Engineer: What surface of the target does this binder cover?

Analyst: It covers a patch of a bacterial response regulator where a short loop lies beside a helical stretch. Leucines and a proline offer nonpolar surface, accompanied by a histidine, a glutamine, an arginine and several negatively charged glutamates.

Engineer: The target's sequence is: MKSVVLLIGRLPNVIGDVARQLDHLPIEWLGAHDTDEVRKQLDAEPRIACAMLGAGLDDTIRGEMVGIIAARRPDICIHLKDRASGPEGLVPFVERVVQHEILERLENS

The binder is a nanobody, and it starts as: QLQLVESGGGLVQAGGSMRLSCAASRNIVAMSVGWHRQAPGKQRELVAKIYWTRTDYADSVKGRFTISRDNTKNTVYLQMNSLKVEDTAVYYCAARRFLSDEEYWGQGTQVTVSS

Here is the predicted structure of the unmutated complex.
């Protein structure tokens, strides 16, 4: 059964593009674009193992989303994309996080 | 650390087939594993690579070579069909993690294709 990752970002096509570029990984990708969608995804999918917030969200919204996630799912990792690497750094960021948090752990089972 | 050991090389007639094996000393399911080759006087080139469901091949071997893995045996294979004299080289297995500087290499196995 694939691990589920929640990608949170301002623009739907950006999240979709990340998922398409990384479709070779054994990961099921879910998206959310605002706090209501974050709540819905967390409530609907208990298999979410990790959540990642894009740099296109302003700091106030990112902070609110972190609070929602941590309250509902204190058991999952939450990562905030750096702004320094820009938009072209997004796919490498997402893949590096899932490599460390999920994929490498499969070698230990 | 990770050790990689290639096997299966040798002498084969043109048009023939050969399978190379790369045995890893530990579970490498999350690593990118590739076969590279180096002919005398030439630069080492990537032949085939496997990372989860993605495979990539050099244009010169597409349709003739197939990379595969058996994760229960920590082994990656290169099936080489319709071999040509130009395929003569030392074949190396290499593994790395995505976006890592650290690569692990085997010592290589000689493949010689005679006409």
């Amino acid at each position: 059964m694939k691990s589920v990752v929640l990608l949170i970002g301002r623009l739907p096509n950006v999240i979709g593009d990340v998922a398409r570029q990384l479709d070779h990984l054994p990961i099921e990708w879910l998206g959310a674009h605002d706090t209501d969608e974050v709540r819905k995804q967390l409530d609907a999918e208990p298999r979410i193992a990790c959540a990642m917030l894009g740099a296109g969200l302003d700091d106030t919204i990112r902070g609110e989303m972190v609070g929602i996630i941590a309250a509902r799912r204190p058991d999952i990792c939450i990562h905030l994309k750096d702004r320094a690497s820009g938009p072209e750094g997004l796919v490498p960021f997402v893949e590096r996080v899932v490599q460390h948090e999920i994929l490498e752990r499969l070698e230990n089972s | 650390q990770l050790q990689l050991v290639e096997s299966g090389g040798g002498l084969v007639q043109a048009g023939g087939s050969m399978r190379l094996s790369c045995a890893a000393s530990r579970n490498i399911v999350a690593m990118s594993v590739g076969w590279h080759r180096q002919a005398p006087g030439k630069q080492r080139e990537l032949v085939a690579k496997i990372y989860w469901t993605r495979t990539d091949y050099a244009d010169s071997v597409k349709g003739r070579f197939t990379i595969s893995r058996d994760n229960t045996k920590n082994t990656v294979y290169l099936q080489m069909n319709s071999l040509k004299v130009e395929d003569t080289a030392v074949y190396y297995c290499a593994a790395r993690r995505f976006l890592s500087d650290e690569e692990y290499w085997g010592q290589g196995t000689q493949v010689t294709v005679s006409s």

How should I read the comparisons?

Analyst: Every structure and outcome here is computed, and none comes from a binding measurement. Each step edits the current lead, the best design so far, and is compared with it. Residues are numbered sequentially along each chain, without an antibody numbering scheme.

Engineer: The first step is Y51A, in the binder's CDR2. What happens?

Analyst: Predicted affinity falls. In the starting design, Y51 rests against target H24 and L25 and hydrogen-bonds to target E95 and Q99, spanning loop and helix. Alanine probably cannot fill that space. The variant has no reliably modelled position on the target, so this is an inference from the old contacts.

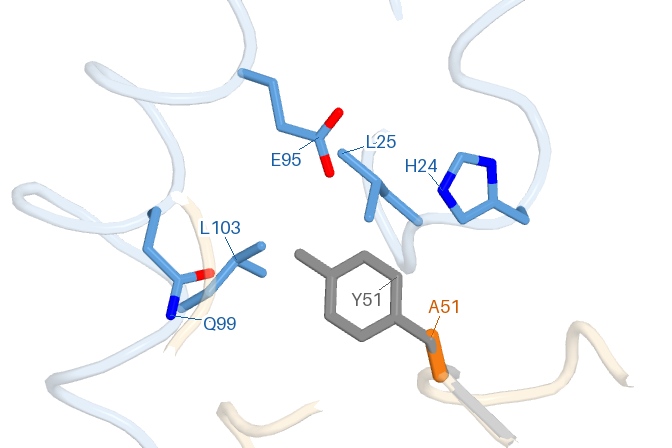
Y51A is overlaid on the earlier pose, with the old side chain gray, the new one orange, and target H24, L25, E95 and Q99 blue. In every panel, a dashed line is a polar contact in that particular model; the discussion ignores those that don't recur across predictions.

Engineer: What about L99G, in CDR3?

Analyst: It comes out behind in the prediction. Binder L99 lies against target R96, whose long side chain offers a hydrocarbon stem as well as a charge. The variant's placement is uncertain, but glycine would remove that packing and might loosen the loop.

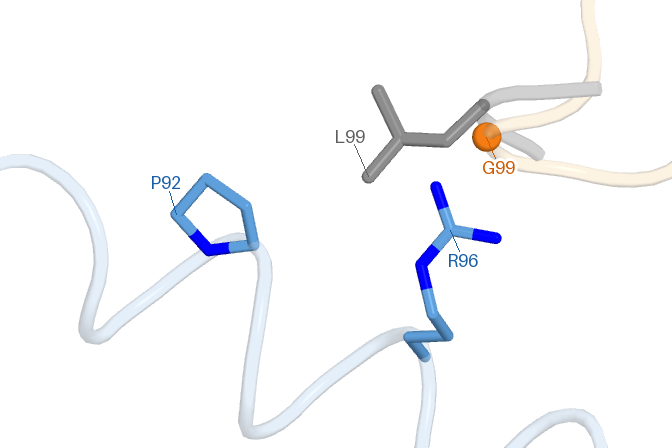
L99G is laid onto the earlier pose beside target P92 and R96.

Engineer: How does Y51N+F98L fare, with edits in CDR2 and CDR3?

Analyst: The pair lowers predicted affinity. Asparagine lacks the ring and reach of binder Y51, while leucine replaces the ring that binder F98 sets against target E95. No dependable new contacts emerge, and the effects of the two edits cannot be separated.

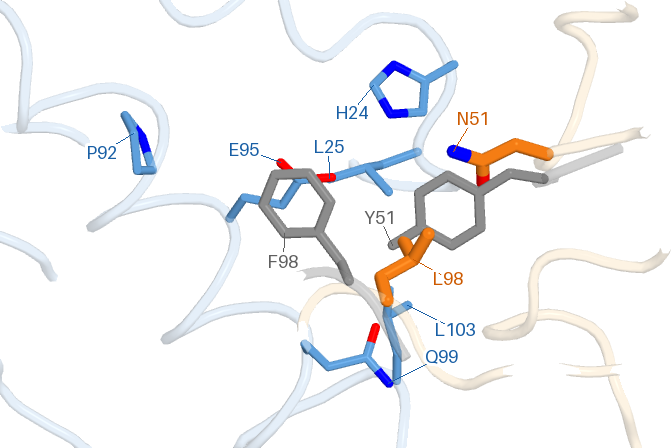
Y51N+F98L appears with target H24, L25, E95 and Q99.

Engineer: And V29L, in CDR1?

Analyst: Predicted affinity falls. Binder V29 touches target L106 and E107. Leucine is also nonpolar, but it is longer and branches farther from the backbone, so shape may matter here. The modelled complex is too uncertain to show a specific clash.

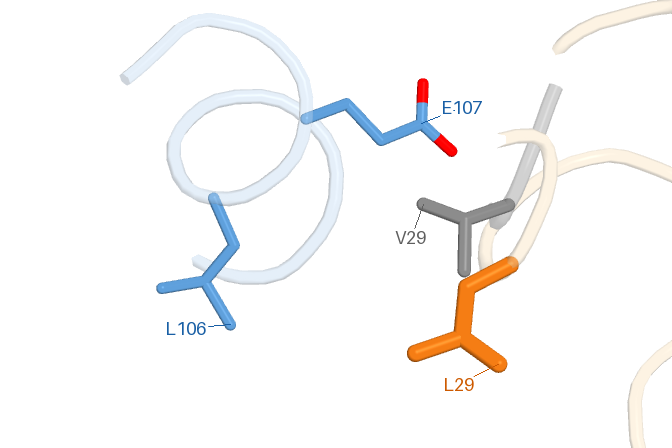
V29L is shown next to target L106 and E107.

Engineer: What does Y51Q+R97E do?

Analyst: That variant comes out behind in the prediction, with no settled arrangement on the target. Binder R97, in CDR3, lies against target E104 and forms a salt bridge with target E107, so a glutamate there would plausibly be repelled. Glutamine also removes the ring at binder position 51, and either edit could account for the loss.

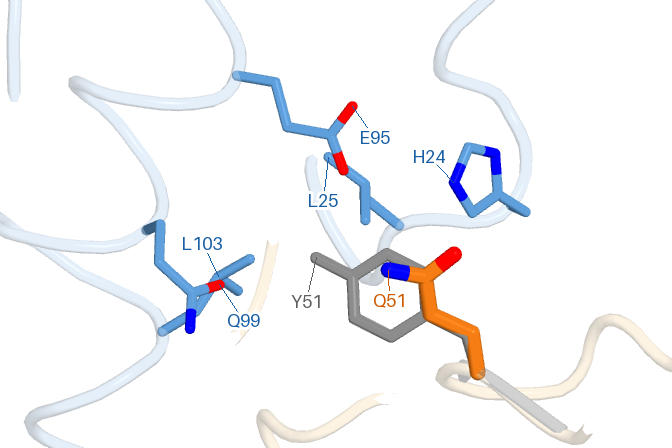
Y51Q is overlaid on the earlier pose among target H24, L25, E95 and Q99.

Engineer: Where does W52N, in CDR2, come out?

Analyst: Behind the current lead in the prediction. Binder W52 covers target L25, P26, L103 and L106, a nonpolar patch shared between loop and helix. A small polar amide is probably a poor cover for it, although the variant's own contacts are unresolved.

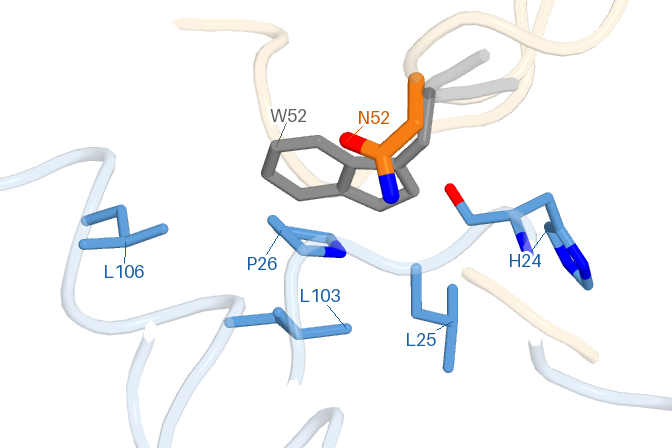
W52N is laid onto the earlier pose near target L25, P26, L103 and L106.

Engineer: Next is A30T+F98Y, in CDR1 and CDR3.

Analyst: Predicted affinity falls. Binder A30 sits against target L103 and E107, and its backbone hydrogen-bonds to target Q99 and E107. Threonine might crowd that close approach, while tyrosine adds a hydroxyl to the binder ring beside target E95. With both changed and no trustworthy structure, neither can be singled out.

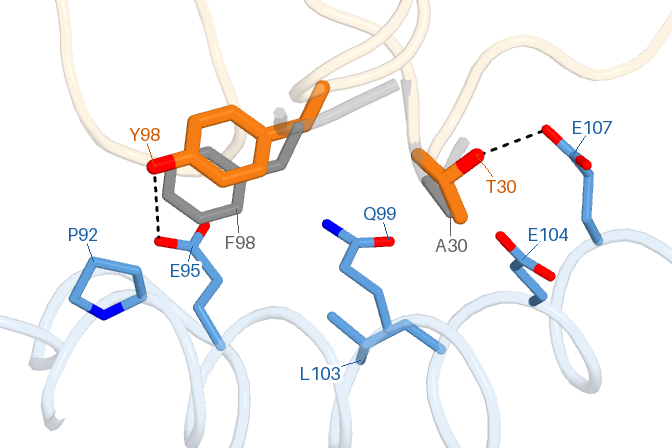
A30T+F98Y appears with target E95, Q99, L103 and E107.

Engineer: What comes of R26G+Y51F?

Analyst: It lands behind in the prediction, and its docking is unclear. Glycine removes the CDR1 side chain that forms a salt bridge with target E107. Phenylalanine keeps the ring of binder Y51 but lacks the hydroxyl for bonding to target E95 and Q99. This pairing cannot tell us whether the hydroxyl matters by itself.

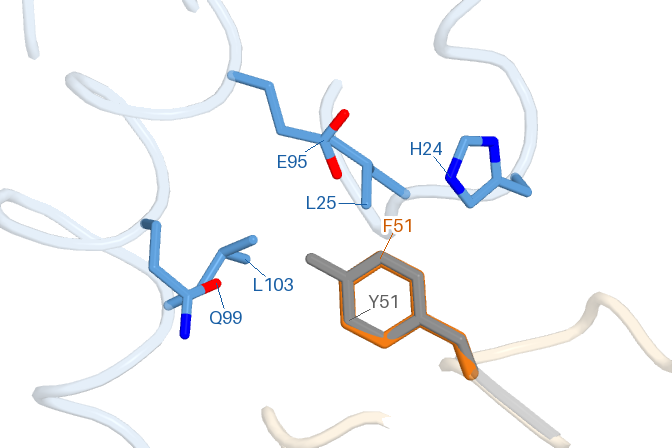
Y51F is superimposed on the earlier pose with target H24, L25, E95 and Q99.

Engineer: How about L99D?

Analyst: Predicted affinity falls. Aspartate might seem a natural partner for target R96, but no reliable structure supports such a salt bridge. Since glycine also loses here, the likelier reading is that binder L99 contributes through nonpolar packing, which neither replacement supplies.

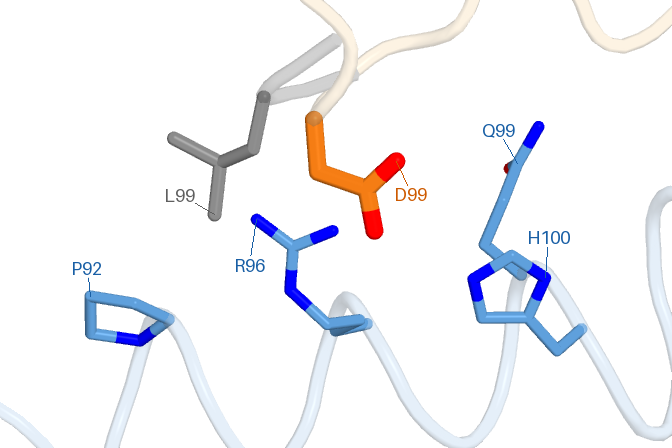
L99D is overlaid on the earlier pose near target P92, R96, Q99 and H100.

Engineer: And N27H+Y51G, in CDR1 and CDR2?

Analyst: This pair comes out behind in the prediction. Binder N27 touches target E107, and histidine puts a bulkier group there. Glycine strips away the whole side chain of binder Y51. Given the alanine result, that could be enough, but the variant cannot be placed with confidence and histidine's share is unknown.

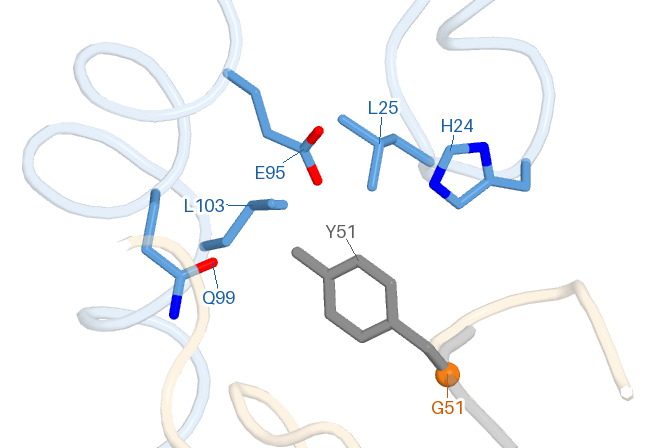
Y51G is laid onto the earlier pose among target H24, L25, E95 and Q99.

Engineer: What is the result for N27S+R54S?

Analyst: A fall in predicted affinity. Binder N27 meets target E107, while binder R54, in CDR2, leans on target H24. The shorter serines may lose contact with both helix and loop, though their positions are not established. The starting design is still the current lead.

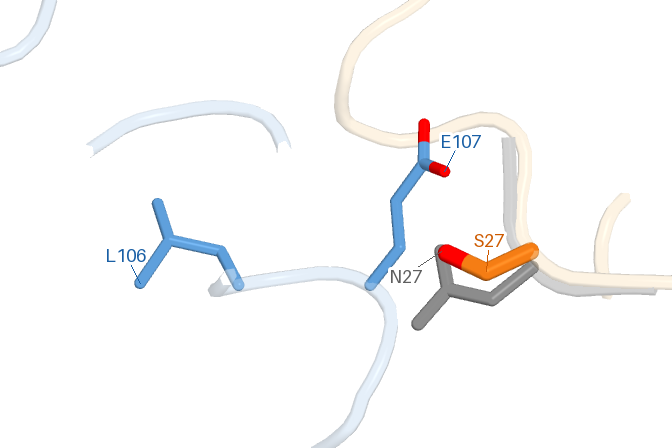
N27S is superimposed on the earlier pose beside target L106 and E107.

Engineer: What happens with F98I, in CDR3?

Analyst: Predicted affinity rises sharply, and this variant becomes the current lead. Isoleucine rests against target E95 as phenylalanine does, and the neighbouring binder L99 now reaches E95 too. A compact, branched side chain may let CDR3 settle more comfortably against the helix. The modest change in contacts does not fully explain so large a gain.

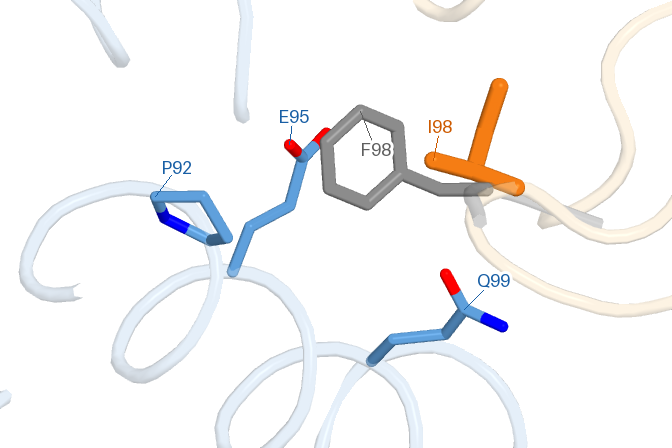
F98I is shown with target P92, E95 and Q99.

Engineer: With F98I carried forward, how does N27S+R97Y do?

Analyst: It comes out far behind in the prediction, without a well-defined complex. Tyrosine cannot reproduce the salt bridge from binder R97 to target E107, and it offers no positive charge to target E104. That is a plausible cause, but serine also shortens binder N27 beside the same acidic patch.

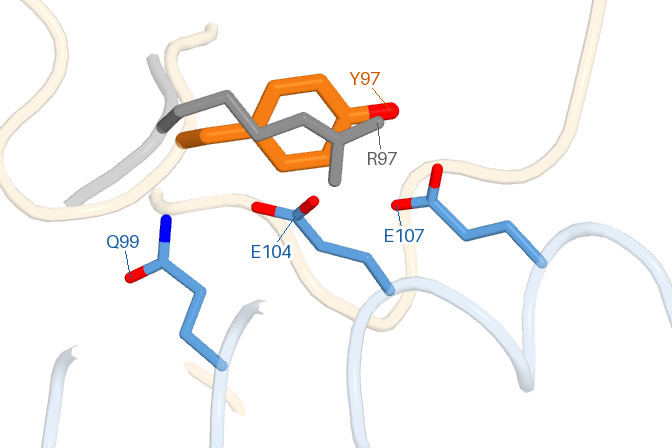
R97Y is overlaid on the earlier pose near target Q99, E104 and E107.

Engineer: What about N27E+Y51L?

Analyst: Predicted affinity falls steeply. In the current lead, binder Y51 still lies on target H24 and L25, though without its earlier hydrogen bonds. Leucine may fit there less well than a flat ring, and glutamate at binder position 27 could repel target E107. Both ideas are tentative, because the variant's geometry is unresolved.

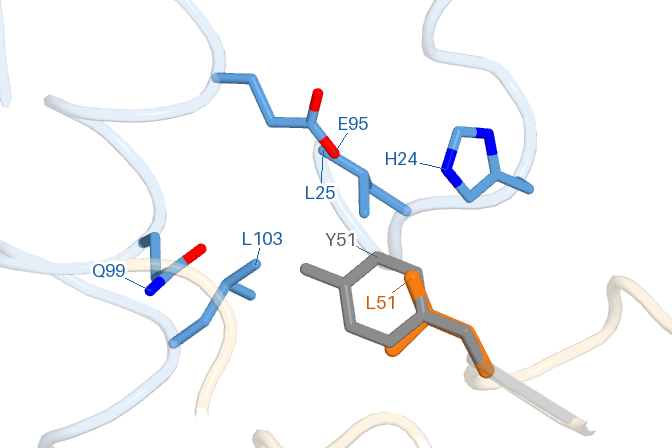
Y51L is laid onto the earlier pose with target H24, L25, E95 and Q99.

Engineer: And R97H by itself?

Analyst: It ends up far behind in the prediction, and here the loss belongs to one position. Histidine is shorter than arginine and mostly uncharged at neutral pH. Its contacts are uncertain, but the result suggests that target E104 and E107 favor a partner with both reach and positive charge.

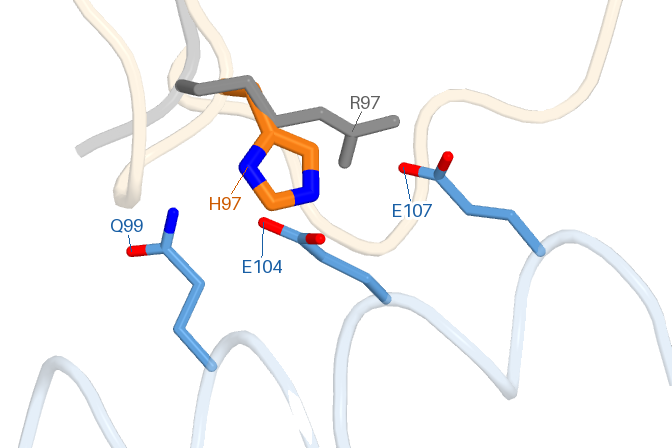
R97H is superimposed on the earlier pose beside target Q99, E104 and E107.

Engineer: How does W52G compare?

Analyst: Predicted affinity falls a long way, and no convincing binding arrangement emerges. Binder W52 covers target L25, P26 and L103 in the current lead. Glycine presumably leaves that nonpolar surface bare, which agrees with the loss for asparagine.

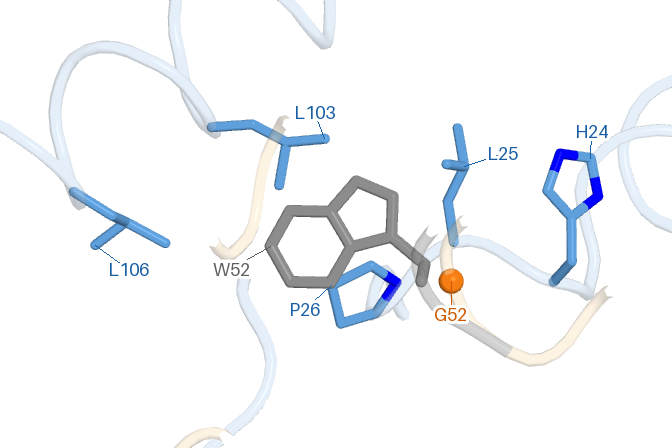
W52G appears with target L25, P26, L103 and L106.

Engineer: What does I98Y do?

Analyst: It comes out behind in the prediction, so isoleucine stays. Tyrosine keeps the packing against target E95 and adds a backbone hydrogen bond to target Q99, while binder T53 gains packing against target H24. Those contacts do not explain the loss. Since phenylalanine also trails isoleucine, an aromatic ring may simply suit this position less well.

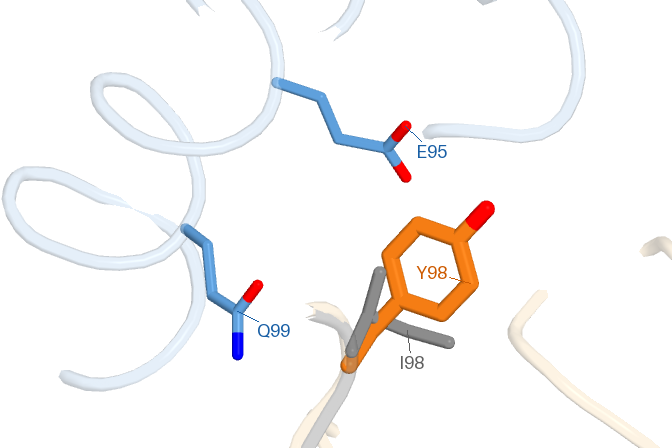
I98Y is shown beside target E95 and Q99.

Engineer: What about W52F+T55I, both in CDR2?

Analyst: Predicted affinity rises, and both edits join the current lead. Binder F52 keeps contact with target L25, P26 and L103 and also reaches L106, while binder T53 gains packing against target H24. Binder position 55 makes no persistent target contact as either threonine or isoleucine. The smaller ring may fit the patch better, but T55I could influence the loop indirectly, so the credit belongs to the pair.

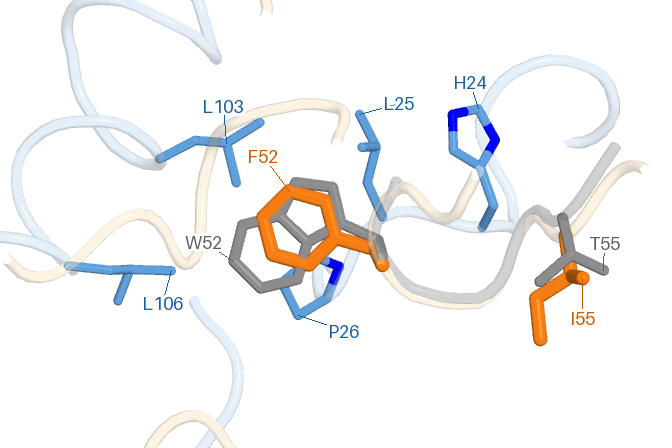
W52F+T55I appears with target H24, L25, P26, L103 and L106.

Engineer: And F52Y, on that background?

Analyst: Predicted affinity falls sharply. Binder F52 sits among target L25, P26, L103 and L106, whose side chains offer no hydrogen-bond partner. Tyrosine's added hydroxyl may be costly to bury or may crowd the patch. The variant is too poorly placed to distinguish these explanations, and phenylalanine stays.

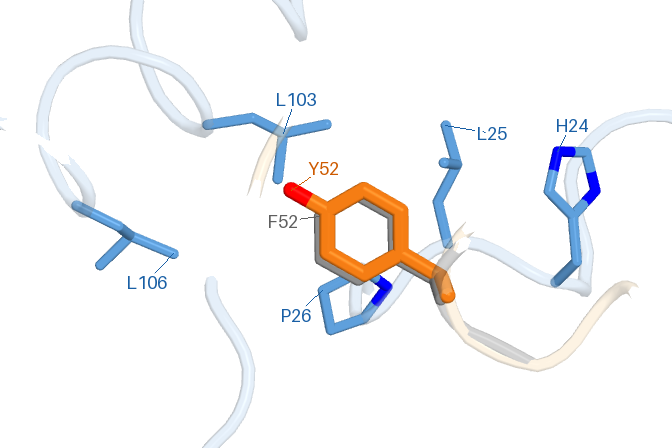
F52Y is shown among target L25, P26, L103 and L106.

Engineer: Which design is best overall?

Analyst: The one carrying W52F+T55I+F98I, which comes out far ahead of the start in the prediction and has a confidently modelled interface. Its sequence is: QLQLVESGGGLVQAGGSMRLSCAASRNIVAMSVGWHRQAPGKQRELVAKIYFTRIDYADSVKGRFTISRDNTKNTVYLQMNSLKVEDTAVYYCAARRILSDEEYWGQGTQVTVSS

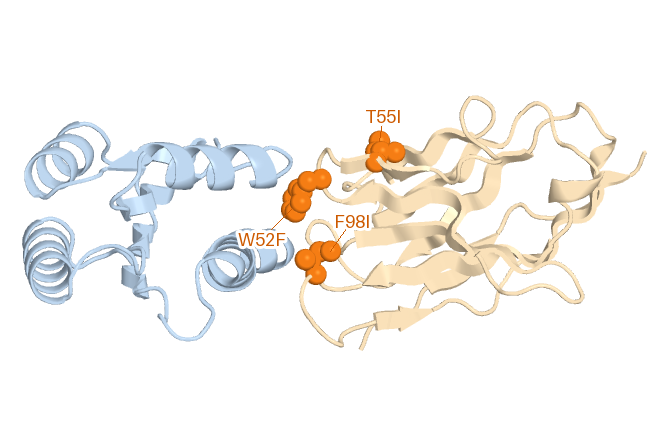
The whole final complex shows the target in pale blue and the binder in pale orange, with the side chains changed by W52F+T55I+F98I as orange spheres.

Engineer: So what does this target want from a binder?

Analyst: The predictions favor aromatic rings in CDR2. Binder Y51 lies over target H24 and L25, and a ring without a hydroxyl at binder position 52 covers target L25, P26, L103 and L106. Beside them, binder T53 and R54 hold target H24 through packing and hydrogen bonds.

At the acidic end of the patch, they favor a long, positive side chain at binder position 97, where arginine forms salt bridges with target E104 and E107 in the final model. Binder R26 also pairs with target E107, and the compact binder V29 and A30 fit close by. Farther along the helix, they favor branched nonpolar side chains, with binder I98 against target E95 and binder L99 against target P92, E95 and R96.

The single edits argue against alanine at binder position 51, glycine, asparagine or tyrosine at 52, leucine at 29, histidine at 97, phenylalanine or tyrosine at 98, and glycine or aspartate at 99. Preferences at binder positions 26, 27, 30, 54 and 55 are less certain, because each changes only alongside another edit.